Interviewer: The target is a YacL family protein from *Pasteurella skyensis*, and the binder is a nanobody. These are the starting sequences, with residues numbered sequentially along each chain.

Target: MEYQFTRTALGMIAKCSMEHEAFAYWINNELEGTSDLTLILNKVAECKKVYPSPFEWSLKGKEYSLYIENDEVTVKANNLAATNIEKEQLEEGFDFYTQESFAICGIDDFEQFLLAYQSF

Starting binder: QVQLVESVGGLVQPGDSLRLSCAASGPGFHAYSFAWFRQVPGKEREFVSHIDVFDITKYADSVEGRFTISRDSAKRTVYLQMNTLAPEDTAAYYCAALLANSRDYTLPSAYSSWGQGTLVTVSS

Predicted starting complex, target first:
């Protein structure tokens, strides 16, 4: 998982590599000016502490939902209508709405991403 | 990997309804798309229905309007509601799982996890 942070006049902007773009969209839209980062980092620590025992936790945001399930983290857009994806585009260009709207990474990569965000 | 177990099928009359369930255990339920396939002995598995990671549903022409796929994330279960059953719907029904989405969702080879199958018989 590759990412870059930029500080702008309007705040911090994250960018992620092609297959993880949805993590960037999630963090940019859901974590601004909140205590949710600390909550999420605590949940990541809880998950890693009990692994390989089952762990499930989720956080529904305004535009994106986050799921921590054992050693995997998933981000999903709440409403594909806001992304203007059509059936024909889905069949021909299946991967782009997935890239912006859905991503998976391992719990360790996700933790590294959050820690980098926190320290930037 | 997700593990899949189908409910018990049944013997029903033409015109009846039946609901199959598929319990999914293991990591990443929200990261999987799911499908139902069916198989008559001596034939290949036939695509029935698909639900993707965003709950967009697709159906084979032969079942569209009669069958409904759905999922319940809280129960980690996928359902197939089968209405207006006919003798041609008699088959072993299998649930299957695929990580993320795929444009090859009608092909059995796209799916990495399968249930053991459950028999549905519609009397003639």
């Amino acid at each position: 998982m590759e990412y870059q942070f930029t500080r702008t006049a309007l705040g911090m902007i994250a960018k992620c590599s092609m297959e993880h773009e949805a993590f960037a969209y999630w963090i940019n839209n859901e974590l601004e000016g909140t205590s949710d980062l600390t909550l999420i980092l605590n949940k990541v620590a809880e998950c890693k502490k009990v692994y390989p025992s089952p762990f499930e936790w989720s956080l529904k945001g305004k535009e994106y939902s986050l799921y921590i399930e054992n050693d995997e983290v998933t981000v999903k857009a709440n409403n594909l209508a806001a992304t203007n994806i059509e059936k024909e585009q889905l069949e021909e260009g299946f991967d782009f709405y997935t890239q912006e709207s859905f991503a998976i990474c391992g719990i360790d990569d996700f933790e590294q991403f959050l820690l980098a965000y926190q320290s930037f | 990997q997700v593990q899949l177990v189908e409910s018990v099928g049944g013997l029903v009359q033409p015109g009846d309804s039946l609901r199959l369930s598929c319990a999914a255990s293991g990591p990443g339920f929200h990261a999987y798309s799911f499908a139902w396939f069916r198989q008559v002995p001596g034939k290949e598995r036939e695509f029935v229905s698909h639900i993707d990671v965003f709950d967009i549903t697709k159906y084979a022409d032969s079942v569209e309007g009669r069958f409904t796929i759905s999922r319940d994330s809280a129960k980690r279960t996928v359902y197939l509601q089968m209405n207006t059953l006919a003798p041609e719907d008699t088959a072993a029904y299998y649930c299957a799982a695929l990580l993320a989405n795929s444009r090859d969702y009608t092909l059995p080879s796209a799916y990495s996890s399968w249930g053991q199958g459950t028999l549905v018989t519609v009397s003639s």

How does the starting design sit?

Designer: All three binding loops touch the target, helped by one framework residue. In the first loop, the binder's Pro27 lies against target Asn70, His30 reaches Tyr67, Glu69 and Lys76, and Ala31 rests on Ile104. In the second, Asp52 hydrogen-bonds to Tyr97, Val53 meets Lys76 and Phe102, and Phe54 covers Leu80, Tyr97, Ser101 and Phe102. In the third, Leu99 touches Ile104, Ala100 touches Phe102, and Asn101 meets Phe94 and Tyr97. Framework Arg76 pairs with the acidic Glu56 and Glu69. All of this, structures and outcomes alike, is computed by a prediction model; no experiment has checked it.

Interviewer: The first trial is Phe54Tyr, in the second loop. Would it damage the interface between this binder and the target?

Designer: Phe54 is the broad greasy contact of that loop, against target Leu80, Tyr97, Ser101 and Phe102. Yes, predicted binding suffers, and the template stays as it is. The model settles on no pose it trusts, so the new contacts can't be read. A likely reason is that tyrosine brings a polar hydroxyl into a mostly greasy site.

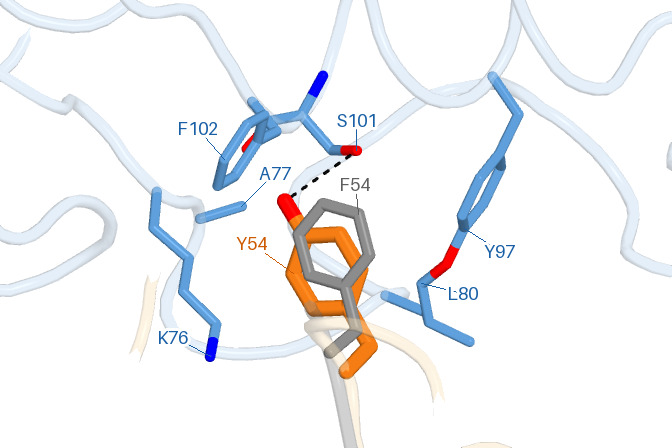
Close-up of Phe54Tyr with target residues Lys76, Ala77, Leu80, Tyr97, Ser101 and Phe102; the old side chain is gray, the new one orange and the target blue. Each close-up shows one of several predicted models, with close polar atoms joined by dashes; the text follows the consensus of the predictions, so the two can differ.

Interviewer: The next trial combines Val53Leu, Phe54Tyr and Arg103Tyr. How does that set change affinity for the target?

Designer: Val53 touches Phe102 with its side chain and hydrogen-bonds to Lys76 through its backbone. Phe54 has the contacts I just described, and Arg103, in the third loop, only grazes Glu92 and Phe94. The set probably lowers affinity, so the template is kept. Again there is no trustworthy pose to read. Phe54Tyr alone is already predicted to hurt, so it may account for much of this, but the shares of the other two changes can't be separated.

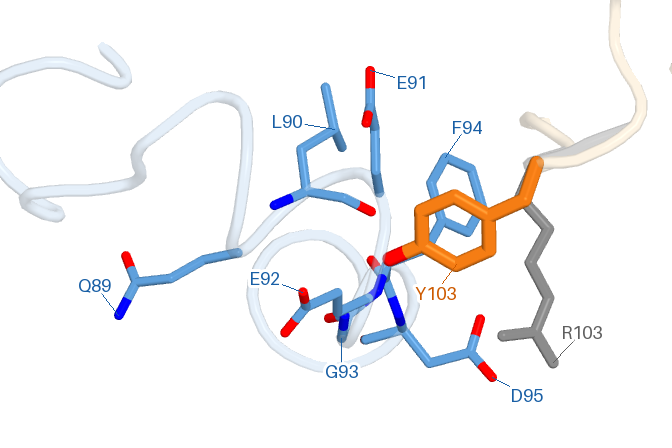
Close-up of Arg103Tyr, with the variant laid onto the earlier design's pose, near target residues Gln89 to Asp95.

Interviewer: Now Tyr32Arg, in the first loop. How does it alter the way the binder recognises the target?

Designer: Tyr32 has no steady contact with the target, so little is given up. Predicted recognition improves, and this design becomes the template. Arg32 forms a salt bridge with target Glu72. Nearby, the backbone of His30 gains a hydrogen bond to Glu69, and Ala31 now touches Thr74. One blemish is that the binder's Arg71 comes close to target Lys76, which has the same charge. The likely gain is opposite charges meeting where the tyrosine was idle.

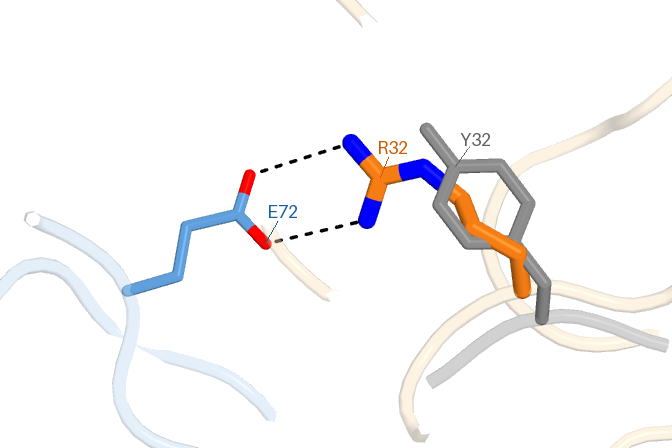
Close-up of Tyr32Arg with target residue Glu72.

Interviewer: On that template, Lys58Asn, in the second loop. Does it damage the interface?

Designer: Lys58 makes no steady contact. No, predicted binding holds at about the same level, and the template is unchanged. Asn58 does pick up a hydrogen bond to target Lys87. That bond seems to add little by itself, perhaps because it lies at the edge of the contact area.

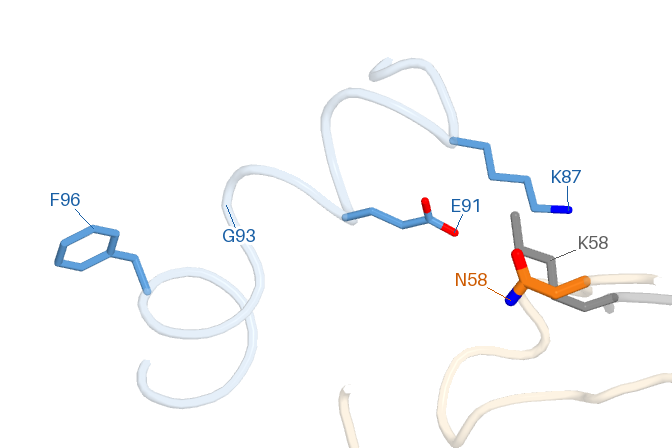
Close-up of Lys58Asn with target residues Lys87, Glu91, Gly93 and Phe96.

Interviewer: Leu99Phe, in the third loop. How does it change affinity?

Designer: Leu99 packs against target Ile104. The change probably lowers affinity, and by a large margin, so the template stays. The model no longer commits to a pose. Both side chains are greasy, so polarity isn't the issue; the bulkier aromatic ring may simply not fit the space leucine fills.

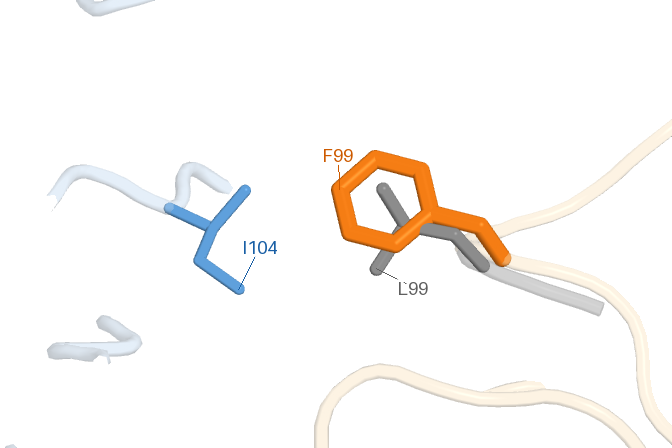
Close-up of Leu99Phe with target residue Ile104.

Interviewer: Next come three changes together: His30Phe, Arg103Pro and Ser112Val. How do they alter recognition?

Designer: His30 touches Tyr67, Glu69 and Lys76, with a side-chain hydrogen bond to Glu69 and backbone hydrogen bonds to Glu69 and Lys76. Arg103 lies against Phe94, and Ser112 has no steady contact. Predicted recognition worsens, and the template stays. Phe30 keeps the backbone bonds but loses the side-chain one, Pro103 touches nothing steadily, and Ala31 drops Thr74. Val112 is as idle as the serine was. Losing polar and charged groups beside an acidic surface may be the cause, though the trial can't say which change matters most.

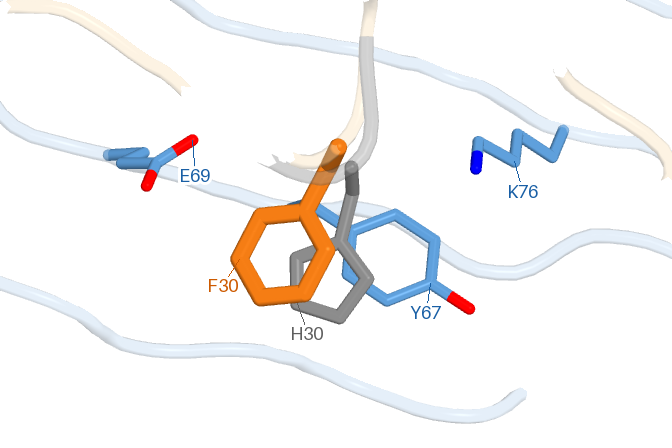
Close-up of His30Phe with target residues Tyr67, Glu69 and Lys76.

Interviewer: Another set of three: Ala31Ser, Lys58Asn and Ala100Ser. Does it damage the interface?

Designer: Ala31 touches Thr74 and Ile104, Lys58 is idle, and Ala100 packs on Phe102. No, the set likely benefits binding, and it becomes the new template, with Arg32 retained. Ser31 keeps its old contacts and adds a hydrogen bond to Glu72. Asn58 again bonds to Lys87, and Ser100 still packs on Phe102. Pro27's backbone gains a bond to Asn70, while His30 loses its side-chain bond to Glu69. The extra polar contacts plausibly help. Lys58Asn made little difference alone, but Ala31Ser and Ala100Ser can't be told apart.

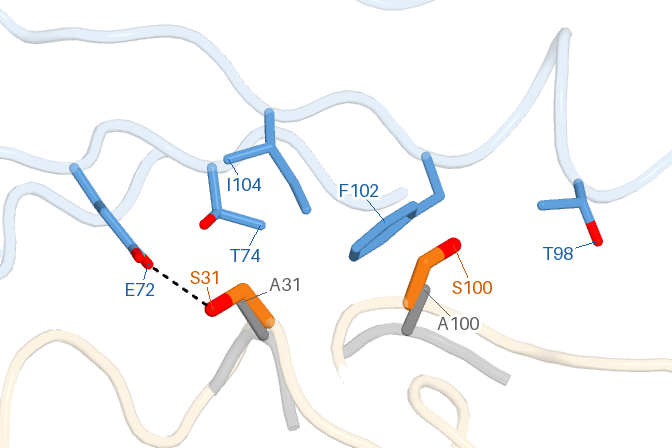
Close-up of Ala31Ser and Ala100Ser with target residues Glu72, Thr74, Thr98, Phe102 and Ile104.

Interviewer: From there, Ser100Met. How does that change affinity?

Designer: Ser100 is a small residue resting on Phe102. Methionine probably lowers affinity, by a large margin, and the template stays. Yet Met100 still packs on Phe102 and adds Ile104, and Phe54 gains Tyr97. The losses are in the first loop: Pro27's backbone bond to Asn70 and Ser31's contact with Thr74. Those alone hardly explain so large a drop; one possibility is that the longer side chain crowds its surroundings.

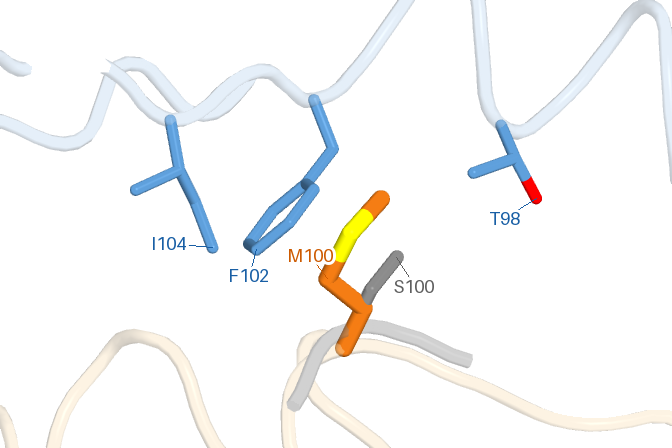
Close-up of Ser100Met with target residues Thr98, Phe102 and Ile104.

Interviewer: Phe29Met, in the first loop. How does it alter recognition?

Designer: Phe29 meets the target only through its backbone, which hydrogen-bonds to Glu69. Predicted recognition worsens greatly, so the template is kept. Met29 makes the same backbone bond, but neighbours change: Gly26 and Pro27 lose their backbone bonds to Asn70, and Arg103 leaves Phe94. Perhaps the aromatic ring helps hold the loop in shape, but the contacts don't prove it.

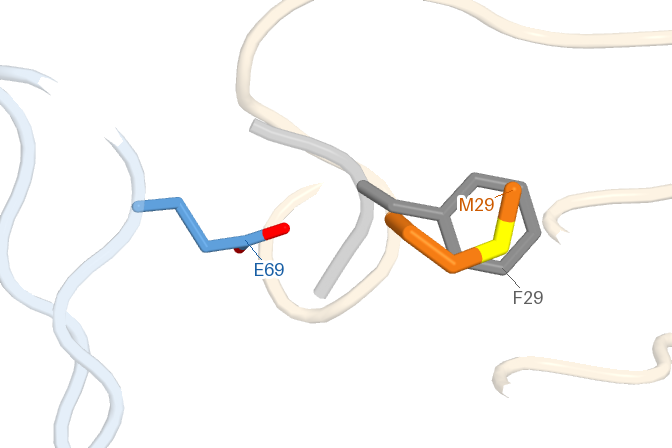
Close-up of Phe29Met with target residue Glu69.

Interviewer: Three changes now: Ser31Ala, Arg32Tyr and Leu99Arg. Do they damage the interface?

Designer: Ser31 bonds to Glu72 and touches Thr74 and Ile104, Arg32 has its salt bridge with Glu72, and Leu99 packs on Ile104. Yes, predicted binding suffers badly, and the template stays. Arg99 takes over the salt bridge with Glu72 and still touches Ile104. But Ala31 keeps only Ile104, Tyr32 is idle again, and Gly26 and Pro27 lose Asn70. So one charge pair replaces another while polar contacts disappear around it, which may be the trouble. No single change can be blamed.

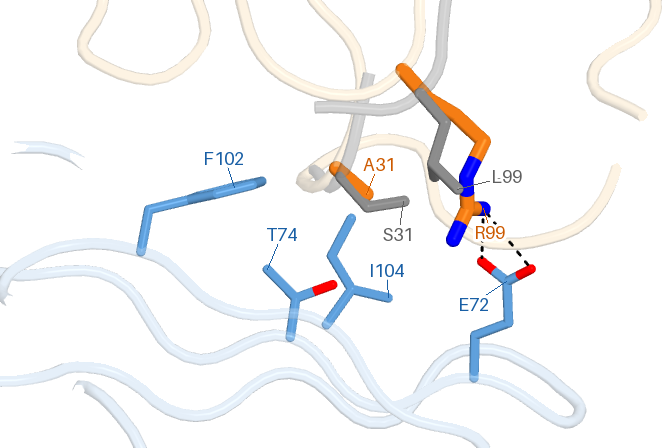
Close-up of Ser31Ala and Leu99Arg with target residues Glu72, Thr74, Phe102 and Ile104.

Interviewer: His30Lys, by itself. How does it change affinity?

Designer: His30 packs on Tyr67 and Glu69, and its backbone bonds to Glu69 and Lys76. The change probably lowers affinity by a large margin, and the template stays. No reliable pose emerges. Lysine could in principle suit Glu69, but it also puts a positive charge near target Lys76, and that repulsion is a plausible reason.

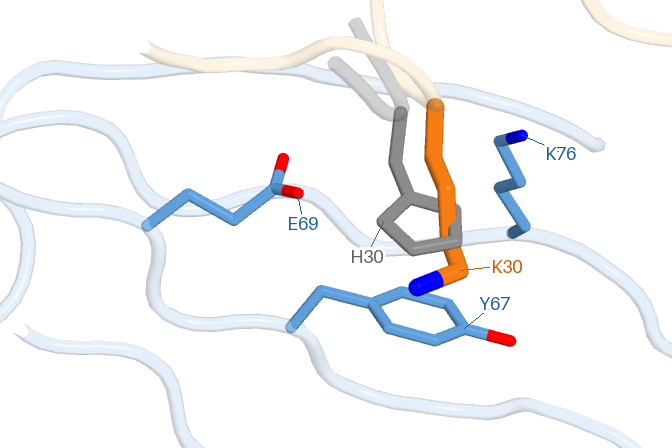
Close-up of His30Lys with target residues Tyr67, Glu69 and Lys76.

Interviewer: The same His30Lys returns with Pro27Tyr and Arg103Asn. How does the set alter recognition?

Designer: Pro27 touches Glu72 and bonds to Asn70 through its backbone. Arg103 now packs on Phe94 and forms a salt bridge with Asp95. Predicted recognition is far worse, the template holds, and once more no pose can be trusted. His30Lys alone already does heavy predicted damage, so this trial says little about the other two, although Arg103Asn does remove a charge that faces Asp95.

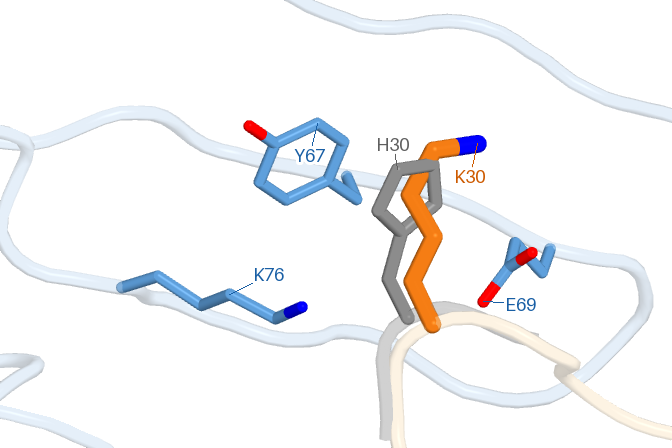
Close-up of His30Lys, from the set with Pro27Tyr and Arg103Asn, with target residues Tyr67, Glu69 and Lys76.

Interviewer: Ser31Ala, Val53Ile and Ser100Gly together. Do they damage the interface?

Designer: Ser31 and Ser100 have the contacts already described, and Val53 sits on Phe102 with a backbone bond to Lys76. Yes, binding likely suffers, and heavily; the template stays. Ile53 reproduces valine's contacts. Ala31 loses the bond to Glu72, Gly100 scarcely reaches Phe102, and Gly26 and Pro27 let go of Asn70, though His30 regains a side-chain bond to Glu69. The lost serine side chains are the likelier culprits, but the changes aren't isolated.

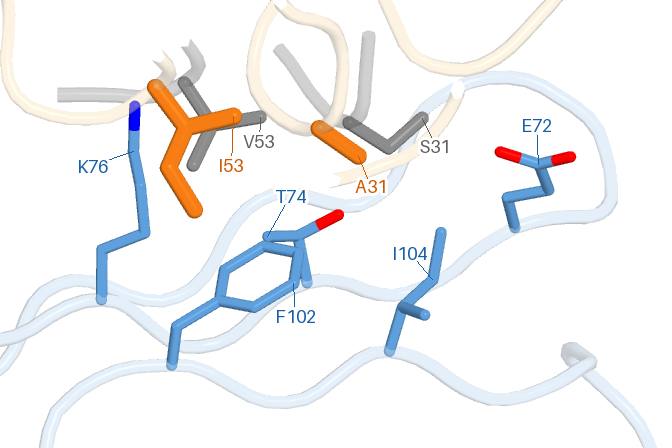
Close-up of Ser31Ala and Val53Ile with target residues Glu72, Thr74, Lys76, Phe102 and Ile104.

Interviewer: Val53Met, Thr57Ser and Arg103Tyr. How does this set change affinity?

Designer: Thr57's backbone bonds to Lys87; Val53 and Arg103 are as before. Affinity probably falls by a large margin, and the template is kept. The whole pose shifts. Met53 keeps valine's contacts and adds packing on Lys76, but Ser57 loses Lys87 and Tyr103 only skims Phe94 and Asp95. The binder's Asp52 now lies near Asp95, acid beside acid. Losing arginine's positive charge there may contribute, though the three changes can't be separated.

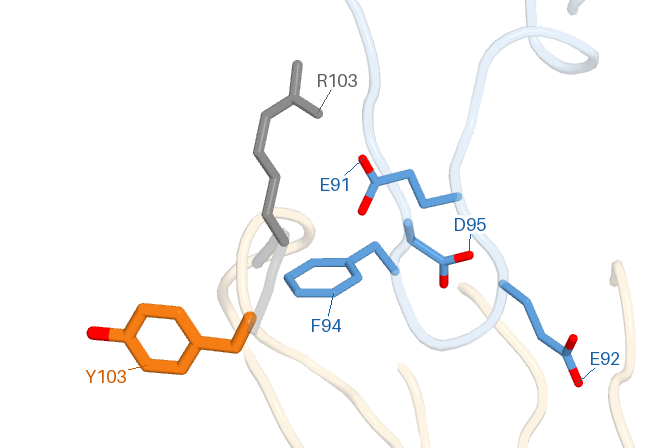
Close-up of Arg103Tyr with target residues Glu91, Glu92, Phe94 and Asp95.

Interviewer: And Tyr59Phe, in the second loop. How does it alter recognition?

Designer: Tyr59 has no steady contact with the target. Predicted recognition is essentially unchanged, and the template stays. Phe59 touches nothing either, so losing the hydroxyl seems to cost nothing there.

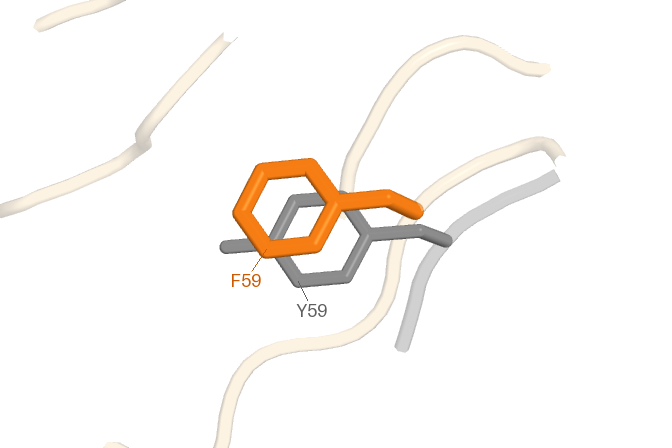
Close-up of Tyr59Phe, where no target residue is close enough to be drawn.

Interviewer: So which design ends up best?

Designer: The one from the Ala31Ser, Lys58Asn and Ala100Ser trial, which also carries Tyr32Arg. It is predicted to be far better than the start, with moderate confidence in its interface.

Final binder: QVQLVESVGGLVQPGDSLRLSCAASGPGFHSRSFAWFRQVPGKEREFVSHIDVFDITNYADSVEGRFTISRDSAKRTVYLQMNTLAPEDTAAYYCAALLSNSRDYTLPSAYSSWGQGTLVTVSS

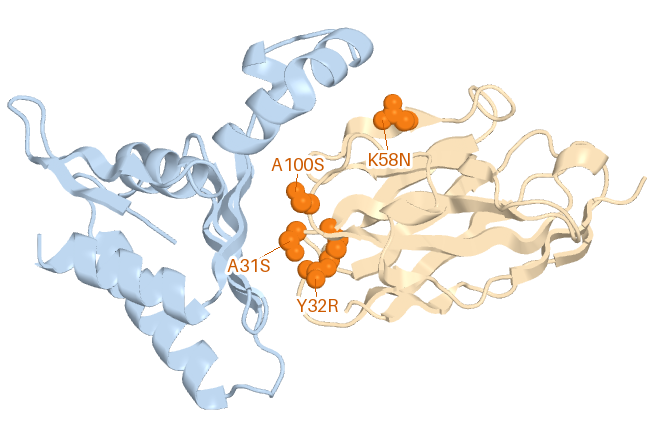
The whole final complex, with the target pale blue, the binder pale orange and the side chains that differ from the start shown as orange spheres.

Interviewer: What does this target want from a binder?

Designer: The predictions favor matching two kinds of surface. One is acidic: Glu56, Glu69, Glu72 and Asp95. Arginine at 32 answers Glu72, and this is the clearest gain, since it was tried alone. Arginines at 76 and 103 face the other acids; 76 was never varied, and every set that replaced 103 did worse, always in company. Serine at 31 suits Glu72 too, with the same caution about sets.

The other surface is greasy: Leu80, Phe94, Phe102 and Ile104. Phenylalanine at 54 and leucine at 99 serve it, and even close relatives, tyrosine at 54 and phenylalanine at 99, are predicted to hurt. Position 53 wants a modest greasy side chain, though its alternatives were only tried in sets. Position 100 favors something small such as serine; methionine looks costly, and glycine may leave too little contact.

In the first loop, histidine at 30 and phenylalanine at 29 are best left alone. Avoid lysine at 30 above all, so close to the target's Lys76. Positions 58 and 59 tolerate the changes tried, so they offer freedom rather than gain. And a new contact is no guarantee: Met100 and Arg99 both made them in designs predicted to be far worse.